# Fitting a minibinder to ribosomal RNA large subunit methyltransferase H

The chemical problem at this site is that greasy side chains, charged groups and loop backbone all lie close together. Covering nonpolar surface is usually favorable, but any polar group buried along the way loses its water and needs a new partner. The target is ribosomal RNA large subunit methyltransferase H from Verrucomicrobiota, and the binder is a 64-residue helical miniprotein. All structures and binding effects here come from computation rather than measurement.

Target sequence: MKWLVLTVGKPALPYAKAGRDEYLRRIALYAKINHEAIKASDRTRESAELLERSRNSFRLVLDEKGRAFTSREFARFVDSLQLGARPVTVIVGGADGHDEALTRAADTTWSLAPLTLQHELALVVALEQIYRAHTIIAGHPYHRD

Starting binder: MKLSEEEAGALQFRFIEMVLRRNPGSDENWAEAASKAAELAERFDELIEDDDLEAALRLFEEFS

Co-folded model of the target and the binder:
């Protein structure tokens, strides 16, 4: 399985830089994963670039109005995506959120929480959830009910 | 004595990791805890910038 994580800008906060690096290393034990950042600009240009870079992939777009999962539901969802041949691209929007073109192009919208998360925190949480899903699929005792 | 930027970042991340690891569900309770942990991590960073290492380490110890 191949993951691509797309963000607007690189994390600037020290906890987010460290957290991203750590979870990327942990996920790499189960799957191929890369993080790419686009240059921050206006929302229309950002969405166009995010769409271009996610061409030919399953687009999983973070959106607070998106689908919510339990950890085990998300693991089952990820497991179902492994059966497909397409890479999965997780799209994390900028501080100002997404425009509708990106949401309409999503194969699935993904809500991490019922409240708004700071965008650098959202990156770390998304990566932890991807890692947790892989541990559940592999039967590793990281996840506890 | 000062923490390196890398060391400070790693400690700041541990605030969030401890919450995420302890809160296995994806409901609003763990999301609130994660946001609180991020606030504490940023406060830790502010204390380091103010050269108050003792207060920064106490904040980490009280949380962990």
């Amino acid at each position: 399985m191949k993951w691509l994580v797309l963000t607007v800008g690189k994390p600037a906060l020290p906890y987010a830089k460290a957290g991203r690096d750590e979870y990327l290393r942990r996920i790499a034990l189960y799957a191929k994963i890369n993080h790419e950042a686009i240059k921050a600009s206006d929302r229309t240009r950002e969405s166009a670039e995010l769409l271009e870079r996610s061409r030919n992939s399953f687009r999983l777009v973070l959106d607070e109005k998106g689908r919510a999962f339990t950890s085990r539901e998300f693991a089952r969802f990820v497991d179902s995506l492994q059966l497909g041949a397409r890479p999965v691209t997780v799209i994390v929007g900028g501080a100002d959120g997404h425009d509708e073109a990106l949401t309409r192009a999503a194969d699935t919208t993904w809500s991490l929480a019922p409240l708004t998360l700071q965008h650098e925190l959202a990156l770390v949480v998304a990566l932890e959830q991807i890692y947790r899903a892989h541990t559940i699929i592999a039967g590793h005792p990281y996840h506890r009910d | 004595m000062k923490l390196s930027e890398e060391e400070a970042g790693a400690l700041q991340f541990r605030f969030i990791e401890m919450v995420l690891r302890r809160n296995p569900g994806s409901d609003e309770n763990w999301a609130e805890a994660a946001s609180k942990a991020a606030e504490l991590a940023e406060r830790f960073d502010e204390l380091i910038e103010d050269d108050d290492l003792e207060a920064a380490l106490r904040l980490f110890e009280e949380f962990s």

In the starting model, the binder's first helix lays Phe13 against target Ala18, Gly19, Glu22 and Tyr23, and pairs Glu17 with target Arg26. Its second helix places Trp30 on target Val125. Each candidate is built from and compared with the template, meaning the best design so far.

## 1. W30N, A31G, S35I

With W30N, A31G and S35I in the second helix, the candidate is expected to be a stronger binder. Binder Asn30 gives up tryptophan's packing on target Val125 and hydrogen bonds to target Gln129 and the Phe69 backbone. Binder Gly31 makes a backbone hydrogen bond with target Leu112, while Ile35 covers target Pro114 and Leu115, which serine hardly reached.

The pose shifts, and binder Ala38 loses its packing on target Tyr15 and Leu121. Pairing backbone groups while covering nonpolar surface plausibly outweighs that loss, though the credit cannot be divided. All three replacements enter the template.

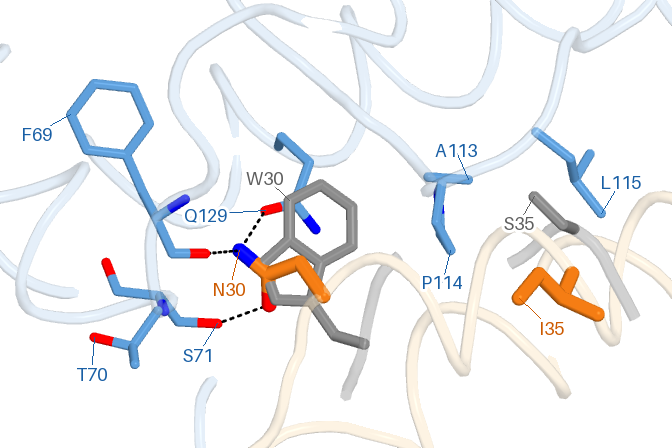
W30N and S35I near target Phe69, Gln129, Pro114 and Leu115, with the old binder laid onto the new pose, old side chains gray, new ones orange and target residues blue. The close-ups each come from a single predicted structure, whose polar contacts are dashed; some don't hold up in repeat predictions, and the text doesn't count them.

## 2. P24R, A34T

Adding P24R and A34T is also expected to give a stronger binder. In the binder's loop, Pro24 only grazed the target. Arg24 forms a salt bridge with target Glu128 and packs on Gln129 and Arg132, despite sharing the latter's charge.

Binder Thr34 keeps alanine's contacts with target Leu117 and Val125, extends to Leu112 and Ala113, and hydrogen bonds to the Leu112 backbone. With both a methyl and a hydroxyl, threonine seems well matched to a greasy patch edged by backbone. Both replacements are carried forward.

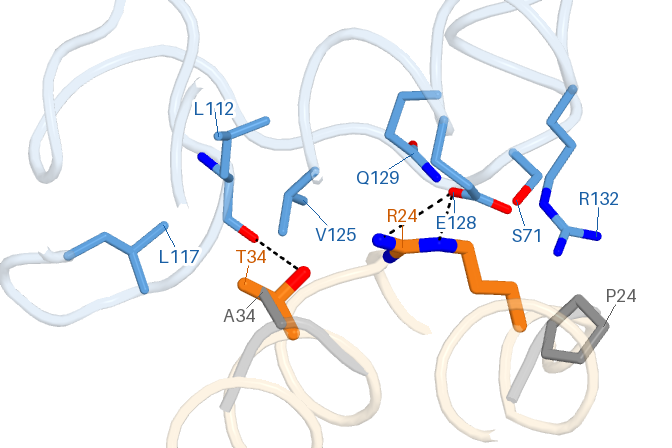
A34T and P24R with target Leu112, Leu117, Val125, Glu128 and Arg132.

## 3. Q12I, L20Q, N30K

A much weaker binder is predicted from Q12I, L20Q and N30K, and no reliable pose emerges. In the template, binder Gln12 rests on target Tyr15, Leu20 on target Val125 and Glu128, and Asn30 bonds to target Phe69, Ser71 and Gln129. Glutamine would make a nonpolar contact polar, and lysine cannot reproduce asparagine's compact donor and acceptor pair. Any of the three could be responsible.

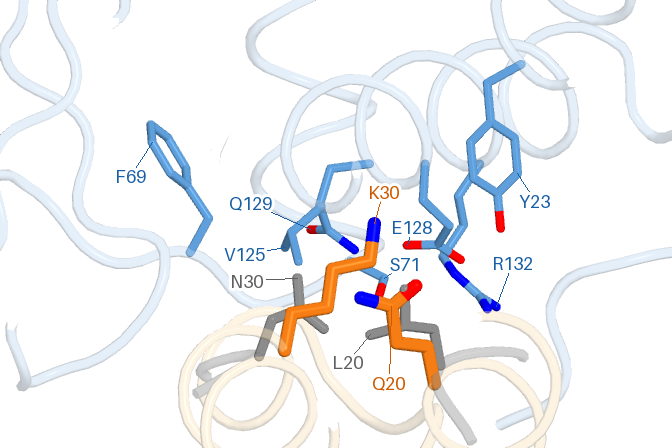
L20Q and N30K laid onto the earlier pose, near target Phe69, Ser71, Val125, Glu128 and Gln129.

## 4. L11I, L40A, S64A

The candidate carrying L11I, L40A and S64A is expected to be a weaker binder. None of these binder positions touches the target consistently, before or after, so the contacts offer no explanation. The template stays.

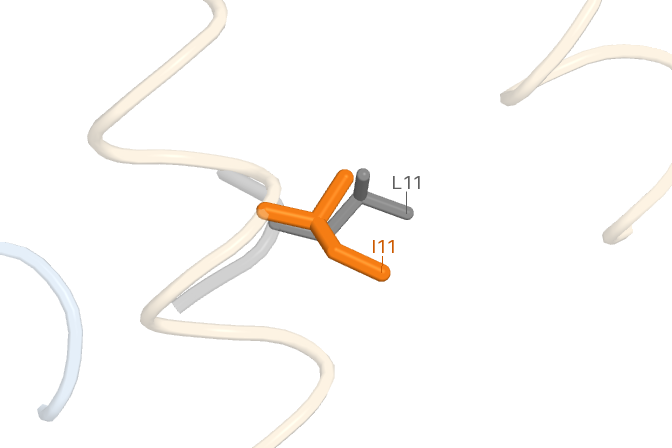
L11I, with no target residue close enough to draw.

## 5. F13L, N30S

Together, F13L and N30S make for a weaker predicted binder. Binder Phe13 spans target Tyr15, Ala18, Gly19, Glu22, Tyr23 and Val124, whereas leucine reaches only Ala18 and Gly19. Binder Ser30 keeps the bond to the target's Phe69 backbone but loses Ser71 and Gln129. Both side chains appear too small for their jobs, and new hydrogen bonds from binder Glu17 to target Tyr23 and Tyr142 do not make up the difference.

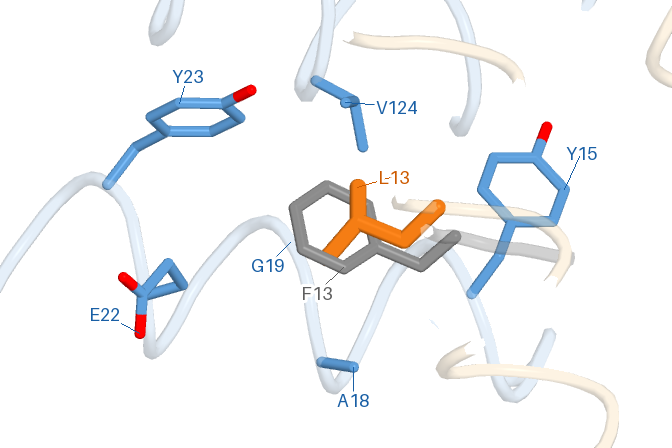
F13L against target Tyr15, Ala18, Gly19, Glu22, Tyr23 and Val124.

## 6. F13Y, A38E

F13Y with A38E is expected to be a far weaker binder, with no dependable placement on the target. Tyrosine adds a hydroxyl to the binder's closely surrounded Phe13 ring, where it may lack room or a partner. Binder Ala38 lies just at the edge of target Leu117 and Leu121, so glutamate could bring an unpaired charge against nonpolar surface.

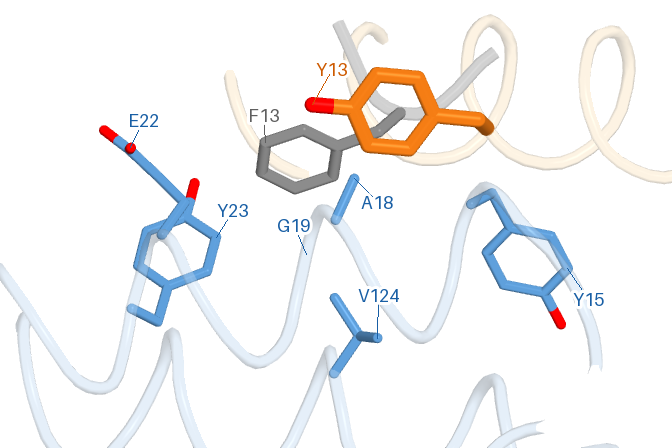
F13Y among target Tyr15, Ala18, Gly19, Glu22, Tyr23 and Val124.

## 7. E5K, M18N, R21I

For E5K, M18N and R21I, all in the first helix, the prediction is a much weaker binder. The bound pose becomes uncertain. In the template, binder Glu5 packs on target Pro14, and Arg21 packs on target Tyr142 with a backbone hydrogen bond to Arg132. Binder Met18 has no lasting target contact, but asparagine is a poorer helix former and might disturb the fold.

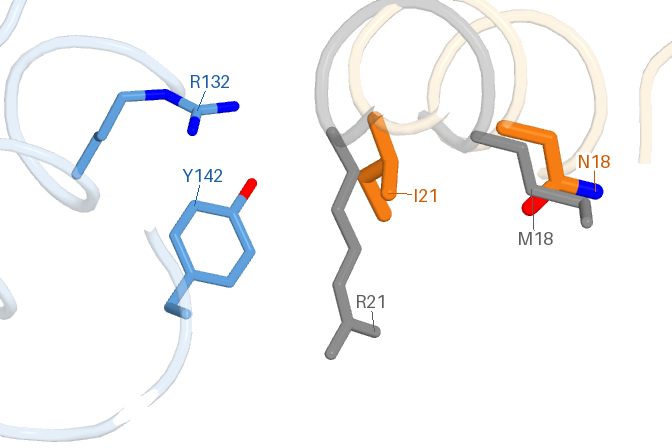
R21I and M18N, with target Arg132 and Tyr142.

## 8. R14K, A38F

Combining R14K and A38F is expected to yield a far weaker binder, and the model cannot settle on a pose. Lysine retains the positive charge that binder Arg14 holds near target Arg26. The more drastic change is at binder position 38, where a ring may crowd target Leu117 and Leu121. With the glutamate candidate, this suggests limited room there, although neither replacement appears alone.

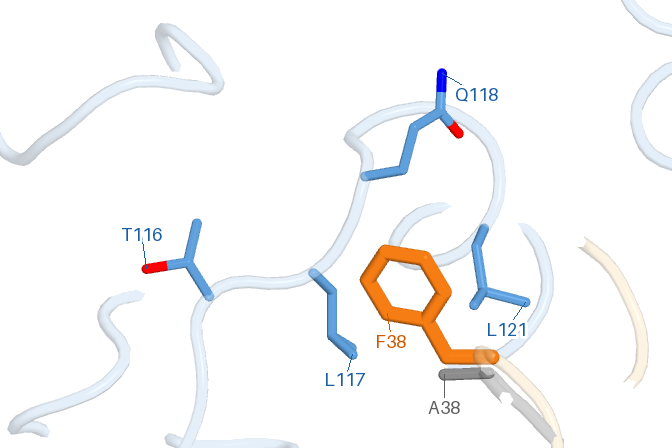
A38F beside target Thr116, Leu117, Gln118 and Leu121.

## 9. E6K, E17K, T34V

E6K, E17K and T34V give a candidate predicted to be a much weaker binder. No trustworthy pose is found. Binder Glu6 has no regular target partner, but reversing the charge at Glu17 would turn its salt bridge with target Arg26 into a repulsion. Valine mimics the shape of binder Thr34 without the hydroxyl that bonds to the target's Leu112 backbone. Either loss could matter.

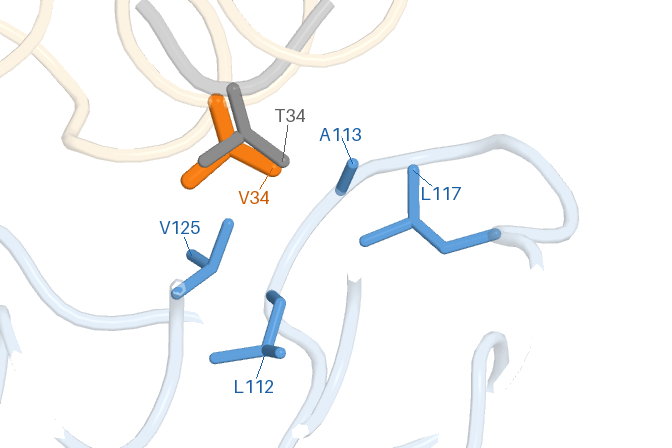
T34V next to target Leu112, Ala113, Leu117 and Val125.

## 10. F13N, R21D, T34W

After F13N, R21D and T34W, the expectation is a far weaker binder, again without a credible pose. Asparagine removes the binder's broad Phe13 contact, and aspartate shortens the side chain that lay on target Tyr142. Tryptophan is probably too bulky for the space binder Thr34 fills between target Leu112, Leu117 and Val125.

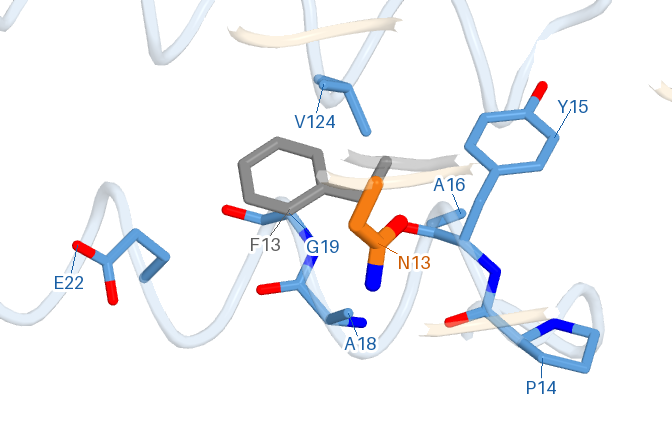
F13N laid onto the earlier pose, near target Tyr15, Ala18, Gly19, Glu22 and Val124.

## 11. G25E, D27G, T34I

The G25E, D27G and T34I candidate is expected to be a much weaker binder. In the binder's loop, Glu25 only brushes target Asp145, and position 27 stays clear of the target. Binder Ile34 packs on the same residues as threonine but loses the hydrogen bond to target Leu112, and binder Arg24 loses its salt bridge with target Glu128. As with valine, the missing hydroxyl is a suspect, though the loop changes may contribute.

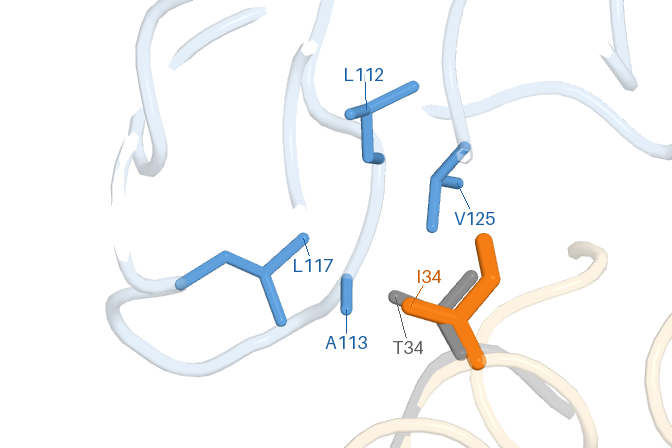
T34I with target Leu112, Ala113, Leu117 and Val125.

## 12. A10E, R24G, N30W

A far weaker binder is expected when A10E, R24G and N30W are combined. Binder Glu10 scarcely reaches target Ala18, and Gly24 has no side chain to pair with target Glu128. Binder Trp30 packs on target Leu112 and Val125, but asparagine's hydrogen bonds disappear. The pose moves, and binder Phe13 loses target Tyr15 and Val124. Extra nonpolar bulk apparently does not compensate for the lost polar contacts.

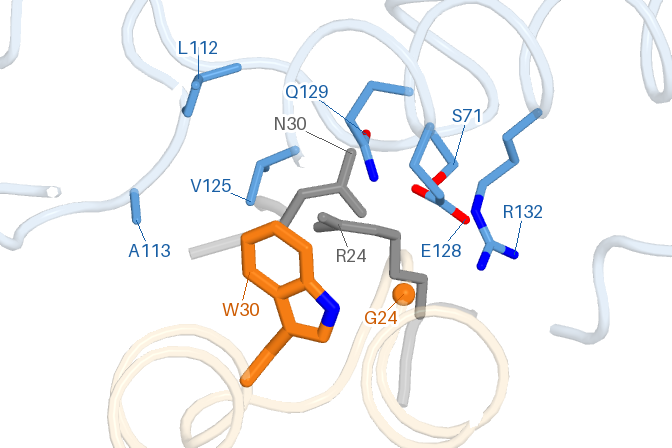
R24G and N30W near target Ser71, Leu112, Val125, Glu128 and Gln129.

## 13. M1L, F15L, A41S

With M1L, F15L and A41S, the design is expected to be a stronger binder. Binder positions 1 and 15 have no stable target contact before or after, and Ser41 only just reaches target Tyr15.

The differences show up elsewhere. Binder Ile16 gains packing on target Leu121, Asn23 packs on target Arg144, and Arg24 makes a backbone hydrogen bond with that same arginine. Meanwhile, binder Arg24 stops packing on target Gln129 and Arg132, and Glu5 leaves target Pro14. A subtle reseating of the binder is one possible explanation. All three replacements join the template.

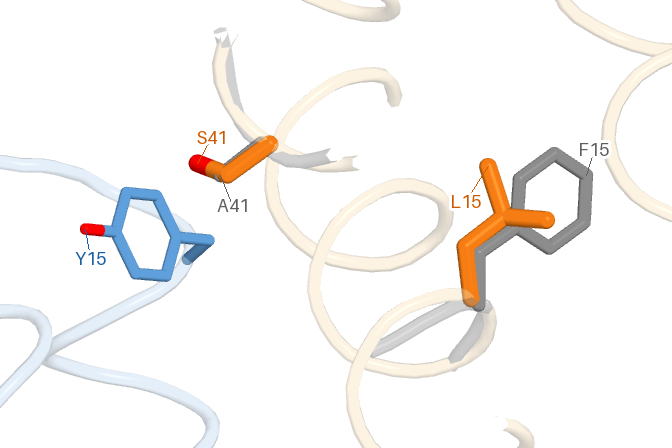
A41S and F15L, with target Tyr15.

## 14. G25E, L47Y

G25E plus L47Y is predicted to be a much weaker binder, and its pose is unresolved. Binder Gly25 sits near target Asp145, where a glutamate might be repelled, and Leu47 makes no sustained target contact. Without a pose, the cause remains open.

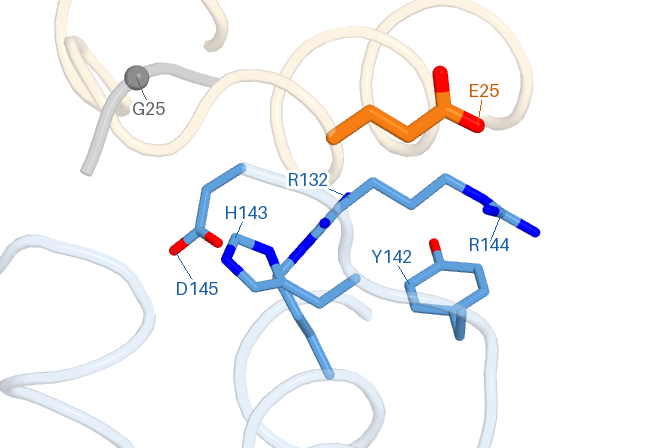
G25E laid onto the earlier pose, near target Tyr142, His143, Arg144 and Asp145.

## 15. D45A, A55S

Making D45A and A55S leaves the expected binding strength about the same. These positions, in the binder's second and third helices, stay off the interface in both versions, which fits the result. Neither replacement is kept.

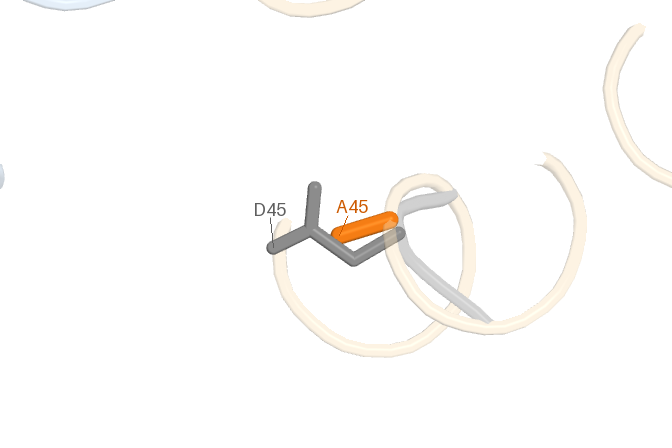
D45A, with no target residue near enough to be shown.

## 16. A10Y, R21I, S64A

A10Y, R21I and S64A are together expected to produce a weaker binder. Binder Tyr10 makes only glancing contact with target Ala18, Ile21 still packs on target Tyr142, and position 64 remains out of contact. Nearby, binder Leu20 loses target Val125 and its backbone bond to Arg132, and Asn23 loses target Arg144. These losses may outweigh the packing that binder Arg24 regains on target Gln129 and Arg132.

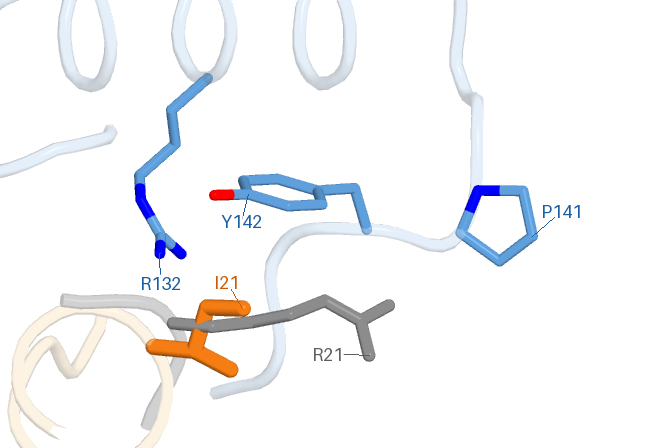
R21I beside target Arg132, Pro141 and Tyr142.

## 17. G25E, D45A, L47Y

The candidate with G25E, D45A and L47Y is expected to be about as strong a binder as the template. Binder Glu25 hydrogen bonds to target Thr70 and His143 and to the Ser71 and Arg72 backbone. However, it lies near the like charge of target Asp145, and the binder's loop lets go of target Arg144, so gains and losses may cancel.

Only D45A, away from the interface, separates this from candidate 14, and the contacts do not explain that gap. Glu25 is evidently not ruled out by charge alone. The template is unchanged.

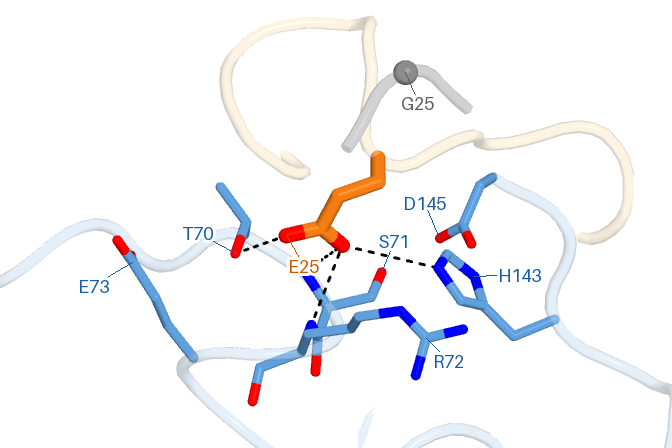
G25E among target Thr70, Ser71, Arg72, His143 and Asp145.

## What the predictions favor

The best design overall is candidate 13, which carries M1L, F15L, P24R, W30N, A31G, A34T, S35I and A41S. It has a confidently modelled interface and is expected to be a far stronger binder than the starting design.

Final binder: LKLSEEEAGALQFRLIEMVLRRNRGSDENNGEATIKAAELSERFDELIEDDDLEAALRLFEEFS

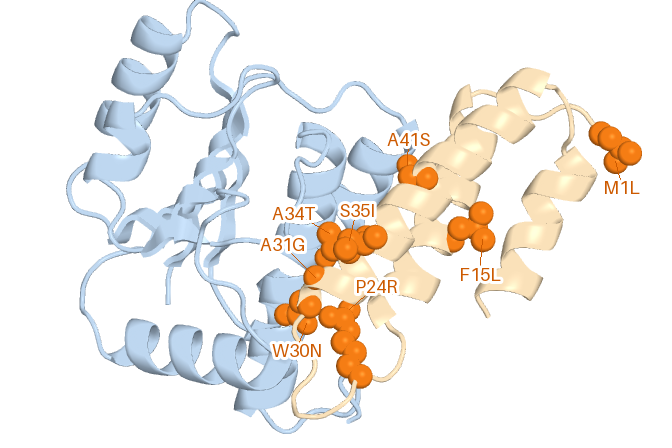
The final complex, with the target pale blue, the binder pale orange and side chains that differ from the start as orange spheres.

Because replacements always come in groups, these preferences are inferences. On the binder's first helix, the predictions favor phenylalanine at 13, spanning the target's Tyr15 to Tyr23 stretch and Val124. They also favor aliphatic side chains at 16 and 20 against target Leu121 and Val125, and an acid at 17 facing target Arg26. In the binder's loop, Asn23 and the Arg24 backbone engage target Arg144. Arg24's earlier salt bridge with target Glu128 is not a steady feature of the final model.

On the second helix, the predictions favor compact polar side chains that reach target backbone: asparagine at 30 for Phe69, along with Ser71 and Gln129, and threonine at 34 for Leu112. Binder Gly31 allows a close backbone approach, and Ile35 supplies nonpolar cover for target Pro114 and Leu115.

The changes to avoid, as modelled, are shrinking Phe13 or making it more polar, reversing the charge at 17, giving up the hydrogen bonds at 30 or 34, and putting bulk or charge at 38.